Designing an antibody against a molybdopterin synthase sulfur carrier subunit

The target is the molybdopterin synthase sulfur carrier subunit from Gammaproteobacteria: MVQLQFFASIREALGVGDEQLELPEDVRTVMELRYWLQQRSANWDQALSGTNILTAINHELVQGDANITDGDEIAWFPPVTGG

The starting antibody Fv, numbered sequentially along each chain, is: VH: EVQLQESGPSLVKPSQTLSLTCSVTGDSITSDLWSWIRKFPGNKLEYMGYIDDGGKPTYHPSLKSRISITRDTSKNQYYLQLNSVTTEDTATYYCASFFGDVWGAGTTVTVSS VL: DIVLTQSPATLSVTPGDSVSLSCRASQSVNQFLHWYQQKSHESPRLLIKYATTLESGIPSRFSGSGSGTDFTLSINSVETEDFGMYFCQQFTKFPFTFGGGTKLEIK

Co-folded model of the target and the binder:
């Protein structure tokens, strides 16, 4: 189980701020998880499609891709002003 | 255009509670994350904590026992409470957006007998 | 906590000089570092976001470079309005921390 959090304009676009998720078998990294979430609907795809969306794992921002495991908290933020 | 303005007392006695208000205009307080930051005499800056767009606060570990950050969405304001202040809490207090692109003008609070 | 060390503490220059200000992190902060300017009696002003990206409305004479642990703010041809304090801030890991600042002053 991982804890997902969505902030600010991402939260507004999705209509949800948090979600507990059992990781799909073939999802092992945060970018794979983001892609998997984007397949849920056109709205999820659009909300998470920005190239400058910030990702944090366990309250630490990560650059690029990173491994995830059960118990992680994974958060997405919109970019600092002006996207 | 987003604007932030701090308000509250400029003088607080030791052991009392420092209470500040940040008034936000030009954006809804529920659309972003908002911070309290202070600058001590001698130009040292400290990121005290923030409140997320769902209303959940996160606090600097050194302040966790005596700090409270709350909001009132109907007034579009968020608040700082700092209990049991000492002279070491004398600082200029700023409200700011989470990533620091917008800051209030700052309010200087002196803790003195 | 991640410690940011800024050097020099004070930099005295003549308008027209080009300068570089240093910020060094105690552990990697990747690109998640901001630079701020603060003049007397003003609030901090964001200059550079993500170590290298110029904030909208900031003059192009400012630039940022670096990643990981070593970061530089450069000012090409300093103007009189540029004198004041400069701070770096990491936002990789909470608590977010600031450097001790560099004072840019007229020679």
């Amino acid at each position: 189980m991982v804890q997902l959090q969505f902030f600010a304009s991402i939260r507004e676009a999705l209509g949800v701020g948090d979600e507990q998720l059992e990781l799909p078998e073939d999802v092992r990294t945060v970018m794979e998880l983001r892609y998997w979430l984007q397949q849920r609907s056109a709205n999820w795809d659009q909300a998470l499609s920005g190239t400058n969306i910030l990702t944090a794992i366990n309250h630490e921002l990560v650059q690029g891709d990173a491994n995830i495991t059960d118990g992680d908290e994974i958060a997405w933020f919109p970019p600092v002003t002006g996207g | 255009e987003v604007q932030l303005q701090e308000s509250g007392p400029s003088l607080v006695k030791p052991s009392q509670t420092l209470s500040l208000t940040c008034s936000v205009t030009g954006d809804s307080i529920t659309s972003d994350l908002w911070s309290w930051i202070r600058k001590f005499p001698g130009n040292k800056l400290e990121y005290m904590g923030y409140i997320d767009d769902g209303g959940k606060p996160t606090y600097h570990p050194s302040l966790k026992s005596r700090i409270s950050i709350t909001r009132d969405t109907s007034k579009n304001q968020y608040y700082l409470q700092l209990n049991s202040v000492t002279t070491e809490d004398t600082a200029t207090y700023y409200c700011a957006s989470f990533f620091g692109d917008v800051w209030g003008a700052g309010t200087t609070v002196t803790v003195s007998s | 906590d991640i410690v940011l060390t800024q050097s020099p503490a004070t930099l005295s220059v003549t308008p027209g000089d080009s300068v570089s200000l240093s910020c060094r992190a105690s552990q990697s902060v990747n690109q998640f570092l901001h630079w701020y300017q603060q003049k007397s009696h003003e609030s901090p002003r964001l200059l550079i976001k993500y170590a290298t990206t110029l904030e909208s409305g900031i003059p192009s004479r400012f630039s940022g470079s670096g990643s990981g642990t070593d970061f530089t703010l450069s000012i090409n041809s300093v103007e009189t309005e540029d004198f004041g304090m400069y701070f770096c801030q990491q936002f990789t890991k909470f608590p977010f921390t600031f450097g001790g600042g560099t004072k840019l002053e007229i020679k």

All structures and binding changes here are computer predictions, with nothing measured in the lab.

In the first trial, does light Glu55Asp enhance binding to the target? Prediction: yes, binding is enhanced. This CDR-L2 residue lies beside the target's C-terminal tail. Glutamate grazes the target's Thr81, while the shorter aspartate grazes Gly82 and Gly83, and heavy Asp101 stops packing against Thr81. The shorter acid may fit the end of the tail better, though such faint contacts explain little. The variant becomes the template, the best design so far, on which the next trial builds.

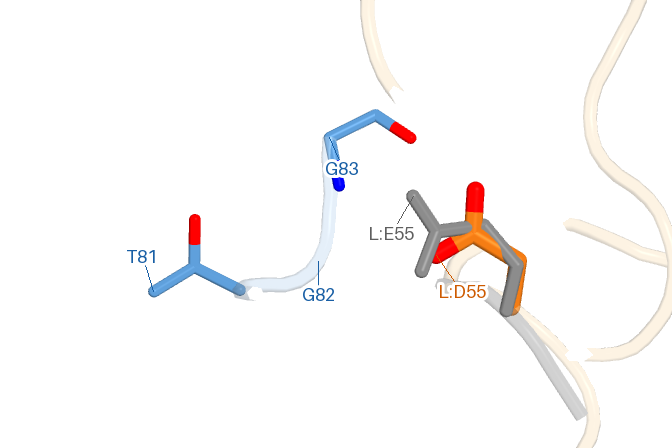
Light Glu55Asp near target Thr81, Gly82 and Gly83, with the old side chain gray, the new one orange and the target's residues blue. Each close-up shows one of several predicted models, with close polar atoms joined by dashes; a bond that most other predictions lack is treated as absent in the text.

In which direction does light Thr92Ile push binding? Prediction: upward. In CDR-L3, threonine packs against the target's Glu60 and shares a backbone hydrogen bond with Leu61. Isoleucine keeps both and also packs against Leu61, so a likely benefit is a hydrophobic side chain meeting a hydrophobic neighbor. Elsewhere, heavy Thr30 and Asp53 gain contacts with the target's Arg11 and light His34 with Val80, while heavy Asp101 loosens from Val80 and light Gln31 from Gln63. The mutation joins the template.

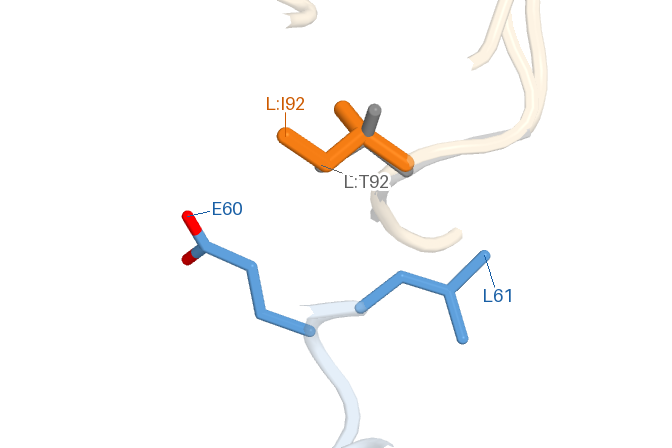
Light Thr92Ile beside target Glu60 and Leu61.

Is the variant with heavy Gly100Pro and Asp101Glu worse at binding than the template? Prediction: no, it is better. Both positions are in CDR-H3. Neither glycine nor proline at 100 holds a steady contact, though proline could stiffen the loop. Aspartate at 101 only brushes the target's Val80 and Thr81, whereas the longer glutamate packs against Val80 and Gly82. Light Phe91 also reaches Val80, and heavy Phe99 loses the target's Phe77. The credit cannot be divided between the mutations, and both are carried forward.

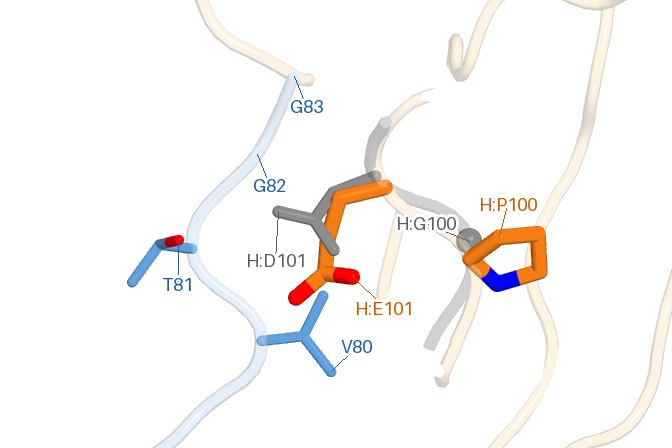
Heavy Gly100Pro and Asp101Glu with target Val80, Thr81, Gly82 and Gly83.

Is binding enhanced by heavy Phe99Tyr? Prediction: no, it is essentially unaltered. Either ring at this CDR-H3 position packs against the target's Leu54 and Val80. The added hydroxyl finds no steady partner here, which fits the neutral result. The template keeps phenylalanine.

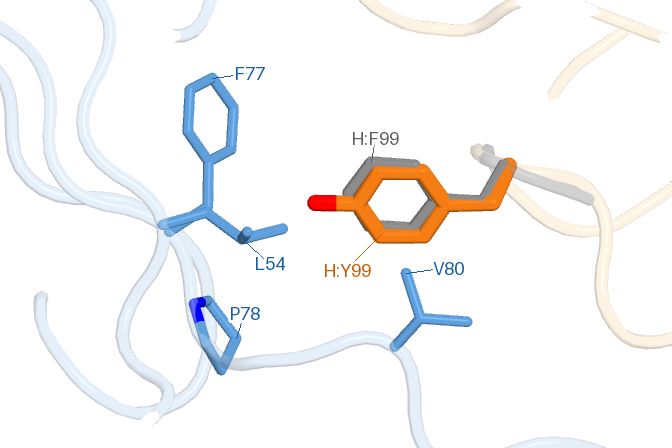
Heavy Phe99Tyr among target Leu54, Phe77, Pro78 and Val80.

Which way do heavy Ser31Ile and light Phe32Leu together push binding? Prediction: sharply downward. In the template, heavy Ser31 in CDR-H1 hydrogen bonds to the target's Glu12, and light Phe32 in CDR-L1 packs against Leu61, Val62 and Gln63. Isoleucine has no hydroxyl for that bond, and leucine offers less surface than the ring. The variant cannot be placed reliably on the target, so its contacts are unknown, and this trial alone cannot assign blame. Neither mutation is kept.

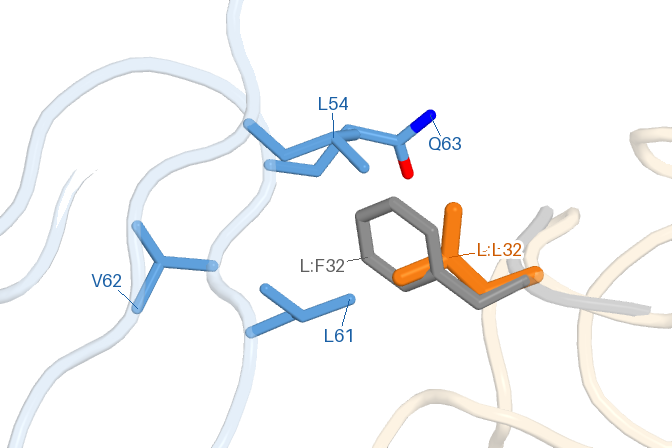
Light Phe32Leu with target Leu54, Leu61, Val62 and Gln63.

Does the light Thr53Glu variant bind worse than the template? Prediction: no, it binds better. Neither threonine nor glutamate at this CDR-L2 position touches the target steadily, so the contacts do not explain the gain. An indirect effect on the loop or its charge is possible. Glutamate enters the template.

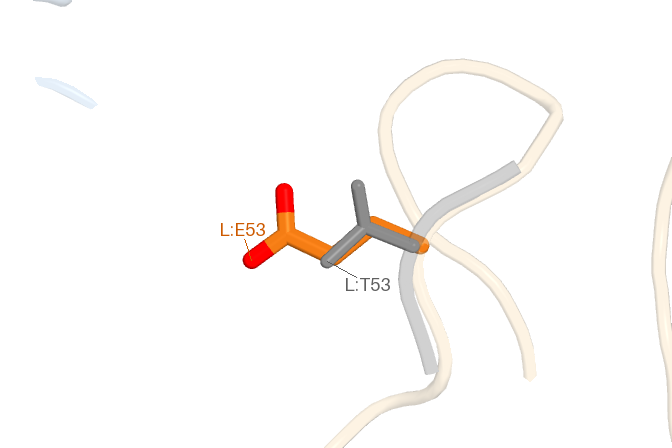
Light Thr53Glu, with no target residue close enough to be drawn.

Does heavy Glu101Tyr enhance binding? Prediction: no, binding is greatly diminished. Glutamate packs against the target's Val80 and Gly82, but tyrosine meets only Thr81. Hydrogen bonds from light Lys49 to the Thr81 backbone and from light Asp55 to the Gly83 backbone also disappear. A bulky, uncharged ring seems to unsettle the polar arrangement holding the tail. Glutamate stays.

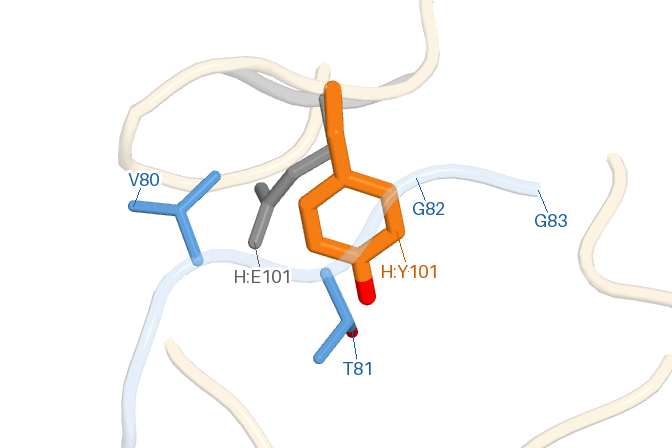
Heavy Glu101Tyr beside target Val80, Thr81, Gly82 and Gly83.

In which direction does heavy Leu33Thr move binding? Prediction: steeply downward. This CDR-H1 leucine packs against Phe7, on a strand of the target. The shorter, more polar threonine hardly reaches the ring, and heavy Asp53 loses its packing there too. Covering Phe7 appears to take a hydrophobic side chain of sufficient length, and the template retains leucine.

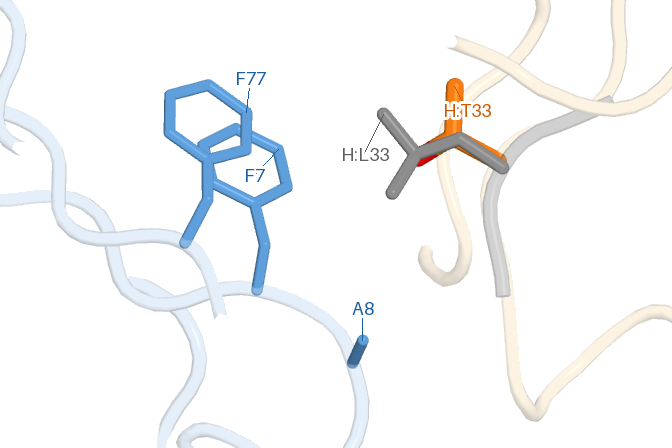
Heavy Leu33Thr near target Phe7, Ala8 and Phe77.

Is light Phe32Leu, on its own, worse at binding than the template? Prediction: yes, far worse. Phenylalanine spans the target's Leu61 and Val62, while leucine touches only Leu61, and light Ile92 slips off Glu60. Being hydrophobic is apparently not enough here, and the breadth of the ring probably matters. This mutation could account for the earlier paired loss, leaving the effect of heavy Ser31Ile unknown. Phenylalanine remains.

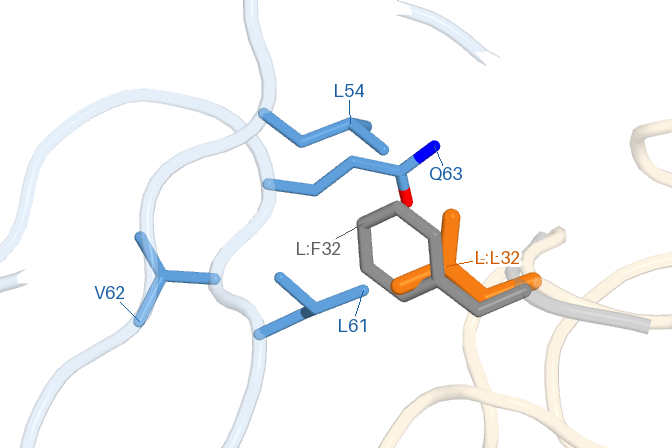
Light Phe32Leu alongside target Leu54, Leu61, Val62 and Gln63.

Is binding enhanced by combining heavy Phe99Tyr with light His34Asn? Prediction: yes, it is enhanced. Tyrosine keeps the packing against the target's Leu54 and Val80 and now hydrogen bonds to the Pro78 backbone. In CDR-L1, histidine packs against Val80, whereas asparagine has no steady contact. Heavy Glu101 trades Gly82 for packing against Thr81 and a hydrogen bond to its backbone, and heavy Asp53 gains packing against Ala8. Hydrogen bonds from heavy Ser31 to Glu12 and from light Lys49 to Thr81 are lost.

Since Phe99Tyr alone was neutral on an earlier template, the smaller asparagine may give the tyrosine and the tail room to settle. His34Asn has no separate test, however, so the gain belongs to the pair. Both enter the template.

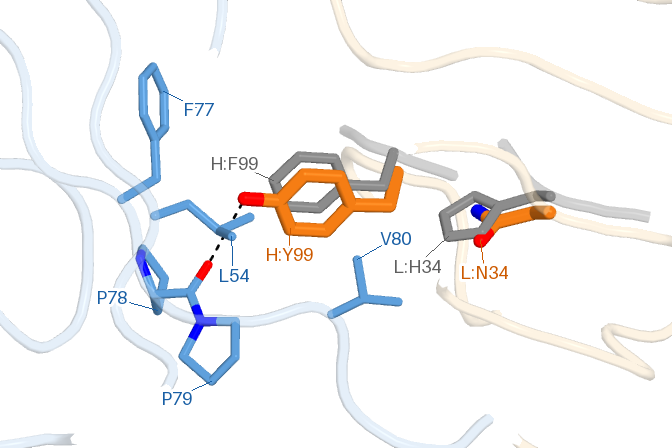
Heavy Phe99Tyr and light His34Asn with target Leu54, Phe77, Pro78, Pro79 and Val80.

Where do light Lys49His and Tyr50Phe together send binding? Prediction: far downward. Histidine at framework position 49 packs against the target's Val80, as lysine does. Phenylalanine at 50, in CDR-L2, preserves the packing against Leu54 and Val80 but lacks the hydroxyl that bonds to the Val80 backbone. Heavy Glu101 loses its hold on Val80 and Thr81, although heavy Ser31 regains its bond to Glu12. A weaker grip on the tail is the likely cause, and either mutation could contribute. Both are discarded.

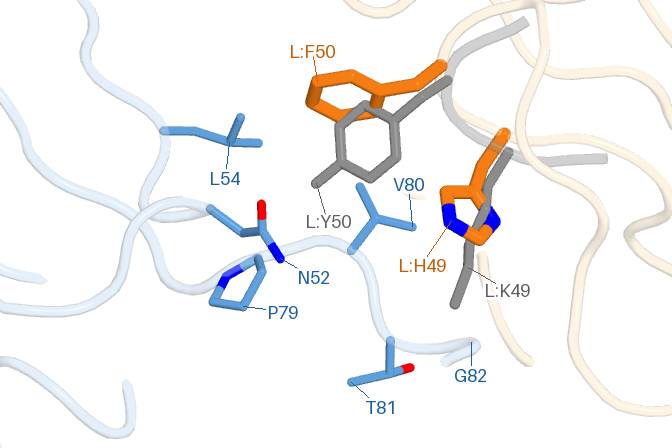
Light Lys49His and Tyr50Phe with target Asn52, Leu54, Pro79, Val80, Thr81 and Gly82.

Is the light Ile92Val variant a worse binder than the template? Prediction: no, it is about equivalent. Valine keeps the packing and backbone hydrogen bond with the target's Leu61 but gives up Glu60, while heavy Ser31 bonds to Glu12. This suggests that hydrophobic contact with Leu61 matters more than reaching Glu60. The template keeps isoleucine.

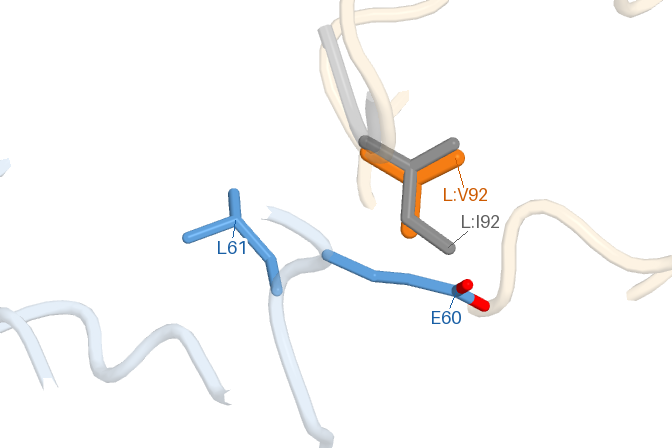
Light Ile92Val next to target Glu60 and Leu61.

Does light Tyr50Gly enhance binding? Prediction: no, binding is diminished. Tyrosine packs against the target's Leu54 and Val80 and bonds to the Val80 backbone. Glycine, with no side chain, does none of this, and heavy Asp53 also loses its packing against Ala8. The drop is milder than for Lys49His with Tyr50Phe, so the missing hydroxyl alone is unlikely to explain that larger loss. Tyrosine stays.

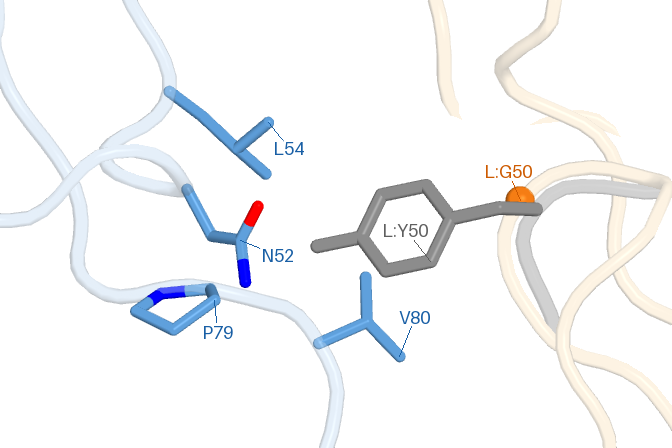
Light Tyr50Gly near target Asn52, Leu54, Pro79 and Val80.

In which direction does heavy Tyr99Arg push binding? Prediction: downward. Arginine still packs against the target's Val80 but loses both Leu54 and the hydrogen bond to Pro78. Heavy Glu101 loses its bond to the Thr81 backbone and heavy Asp53 its packing against Ala8, while the heavy Ser31 bond to Glu12 returns. A flexible, charged side chain seems a poor substitute for a ring on this hydrophobic patch. The template is unchanged.

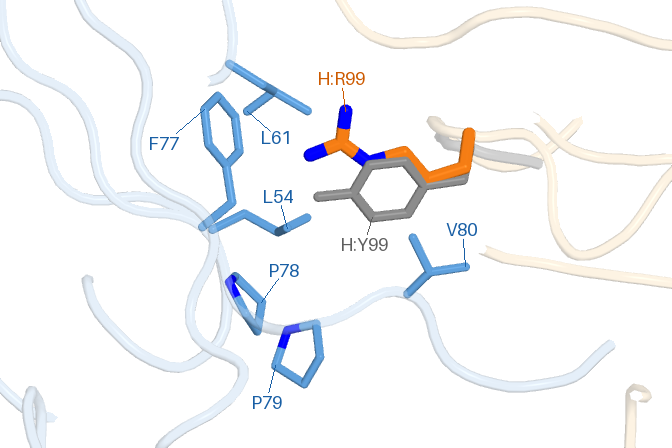
Heavy Tyr99Arg among target Leu54, Leu61, Phe77, Pro78, Pro79 and Val80.

Is light Lys49His by itself worse at binding than the template? Prediction: yes, it is worse. Both side chains pack against the target's Val80, so the difference seems to lie with their neighbors. Heavy Glu101 loses its bond to the Thr81 backbone and heavy Val102 leaves Gly83, though light Asp55 gains a bond to the Gly82 backbone. Lysine's length and positive charge may help organize the acidic residues around the tail. The loss is smaller than with Tyr50Phe included, suggesting that both mutations cost something in that pair. Lysine is retained.

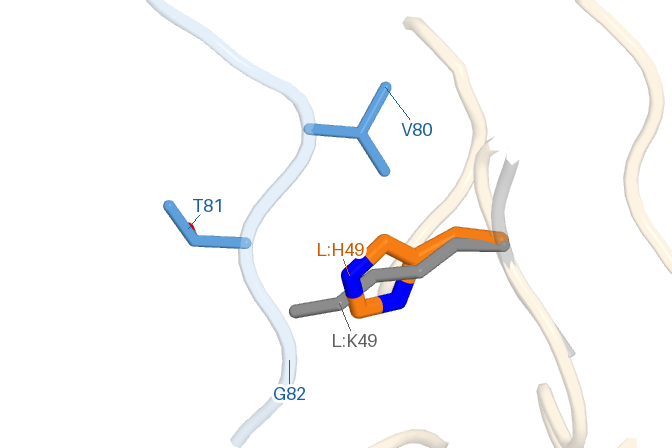
Light Lys49His beside target Val80, Thr81 and Gly82.

Is binding enhanced by heavy Tyr99Ala? Prediction: no, it is severely diminished. Alanine touches the target's Val80 but loses the packing against Leu54 and the bond to Pro78. Heavy Val102 also comes away from Gly83, and light Ile92 from Glu60. With aromatic rings faring best, arginine worse and alanine far worse, this position appears to need bulk, preferably a ring that reaches Leu54. Tyrosine is kept.

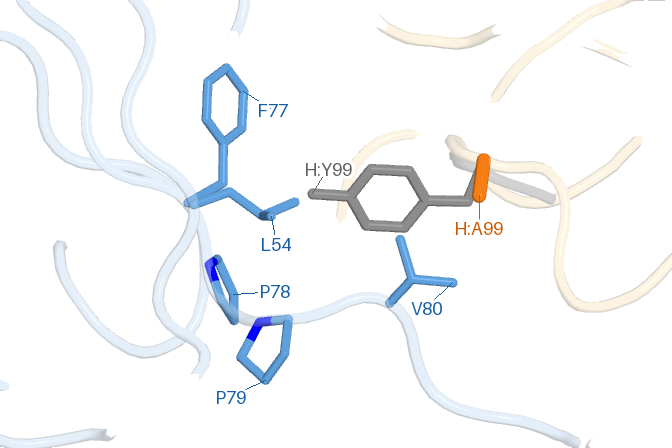
Heavy Tyr99Ala with target Leu54, Phe77, Pro78, Pro79 and Val80.

The best design overall carries heavy Phe99Tyr, Gly100Pro and Asp101Glu, together with light His34Asn, Thr53Glu, Glu55Asp and Thr92Ile. It is predicted to bind far better than the starting antibody, and its interface is modelled with confidence.

Its sequence is: VH: EVQLQESGPSLVKPSQTLSLTCSVTGDSITSDLWSWIRKFPGNKLEYMGYIDDGGKPTYHPSLKSRISITRDTSKNQYYLQLNSVTTEDTATYYCASFYPEVWGAGTTVTVSS VL: DIVLTQSPATLSVTPGDSVSLSCRASQSVNQFLNWYQQKSHESPRLLIKYATELDSGIPSRFSGSGSGTDFTLSINSVETEDFGMYFCQQFIKFPFTFGGGTKLEIK

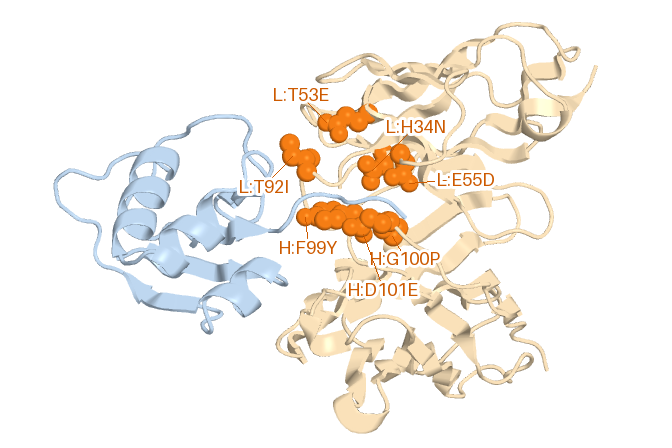
The whole final complex, with the target pale blue, the antibody pale orange and the side chains that differ from the start as orange spheres.

For this target, the predictions favor aromatic cover of Leu54 and Val80, supplied by heavy Tyr99 and light Tyr50, whose hydroxyls can also bond to the target's backbone at Pro78 and Val80. Along the tail from Thr81 to Gly83, they favor polar partners: glutamate at heavy 101 and aspartate at light 55, with lysine nearby at light 49. The target's Leu61 and Val62 suit a broad ring at light 32, with isoleucine or valine at light 92 against Leu61. The target's Phe7 suits leucine at heavy 33. Heavy Asp53, with its salt bridge to the target's Arg11, and heavy Phe98, against Phe77, also contribute contacts but are untested by mutation. Proline at heavy 100, asparagine at light 34 and glutamate at light 53 belong to the favored design without steady contacts of their own.

The predictions argue against shrinking the side chains at heavy 33, heavy 99, light 32 or light 50, against arginine at heavy 99, and against putting tyrosine at heavy 101 or histidine at light 49 beside the target's tail.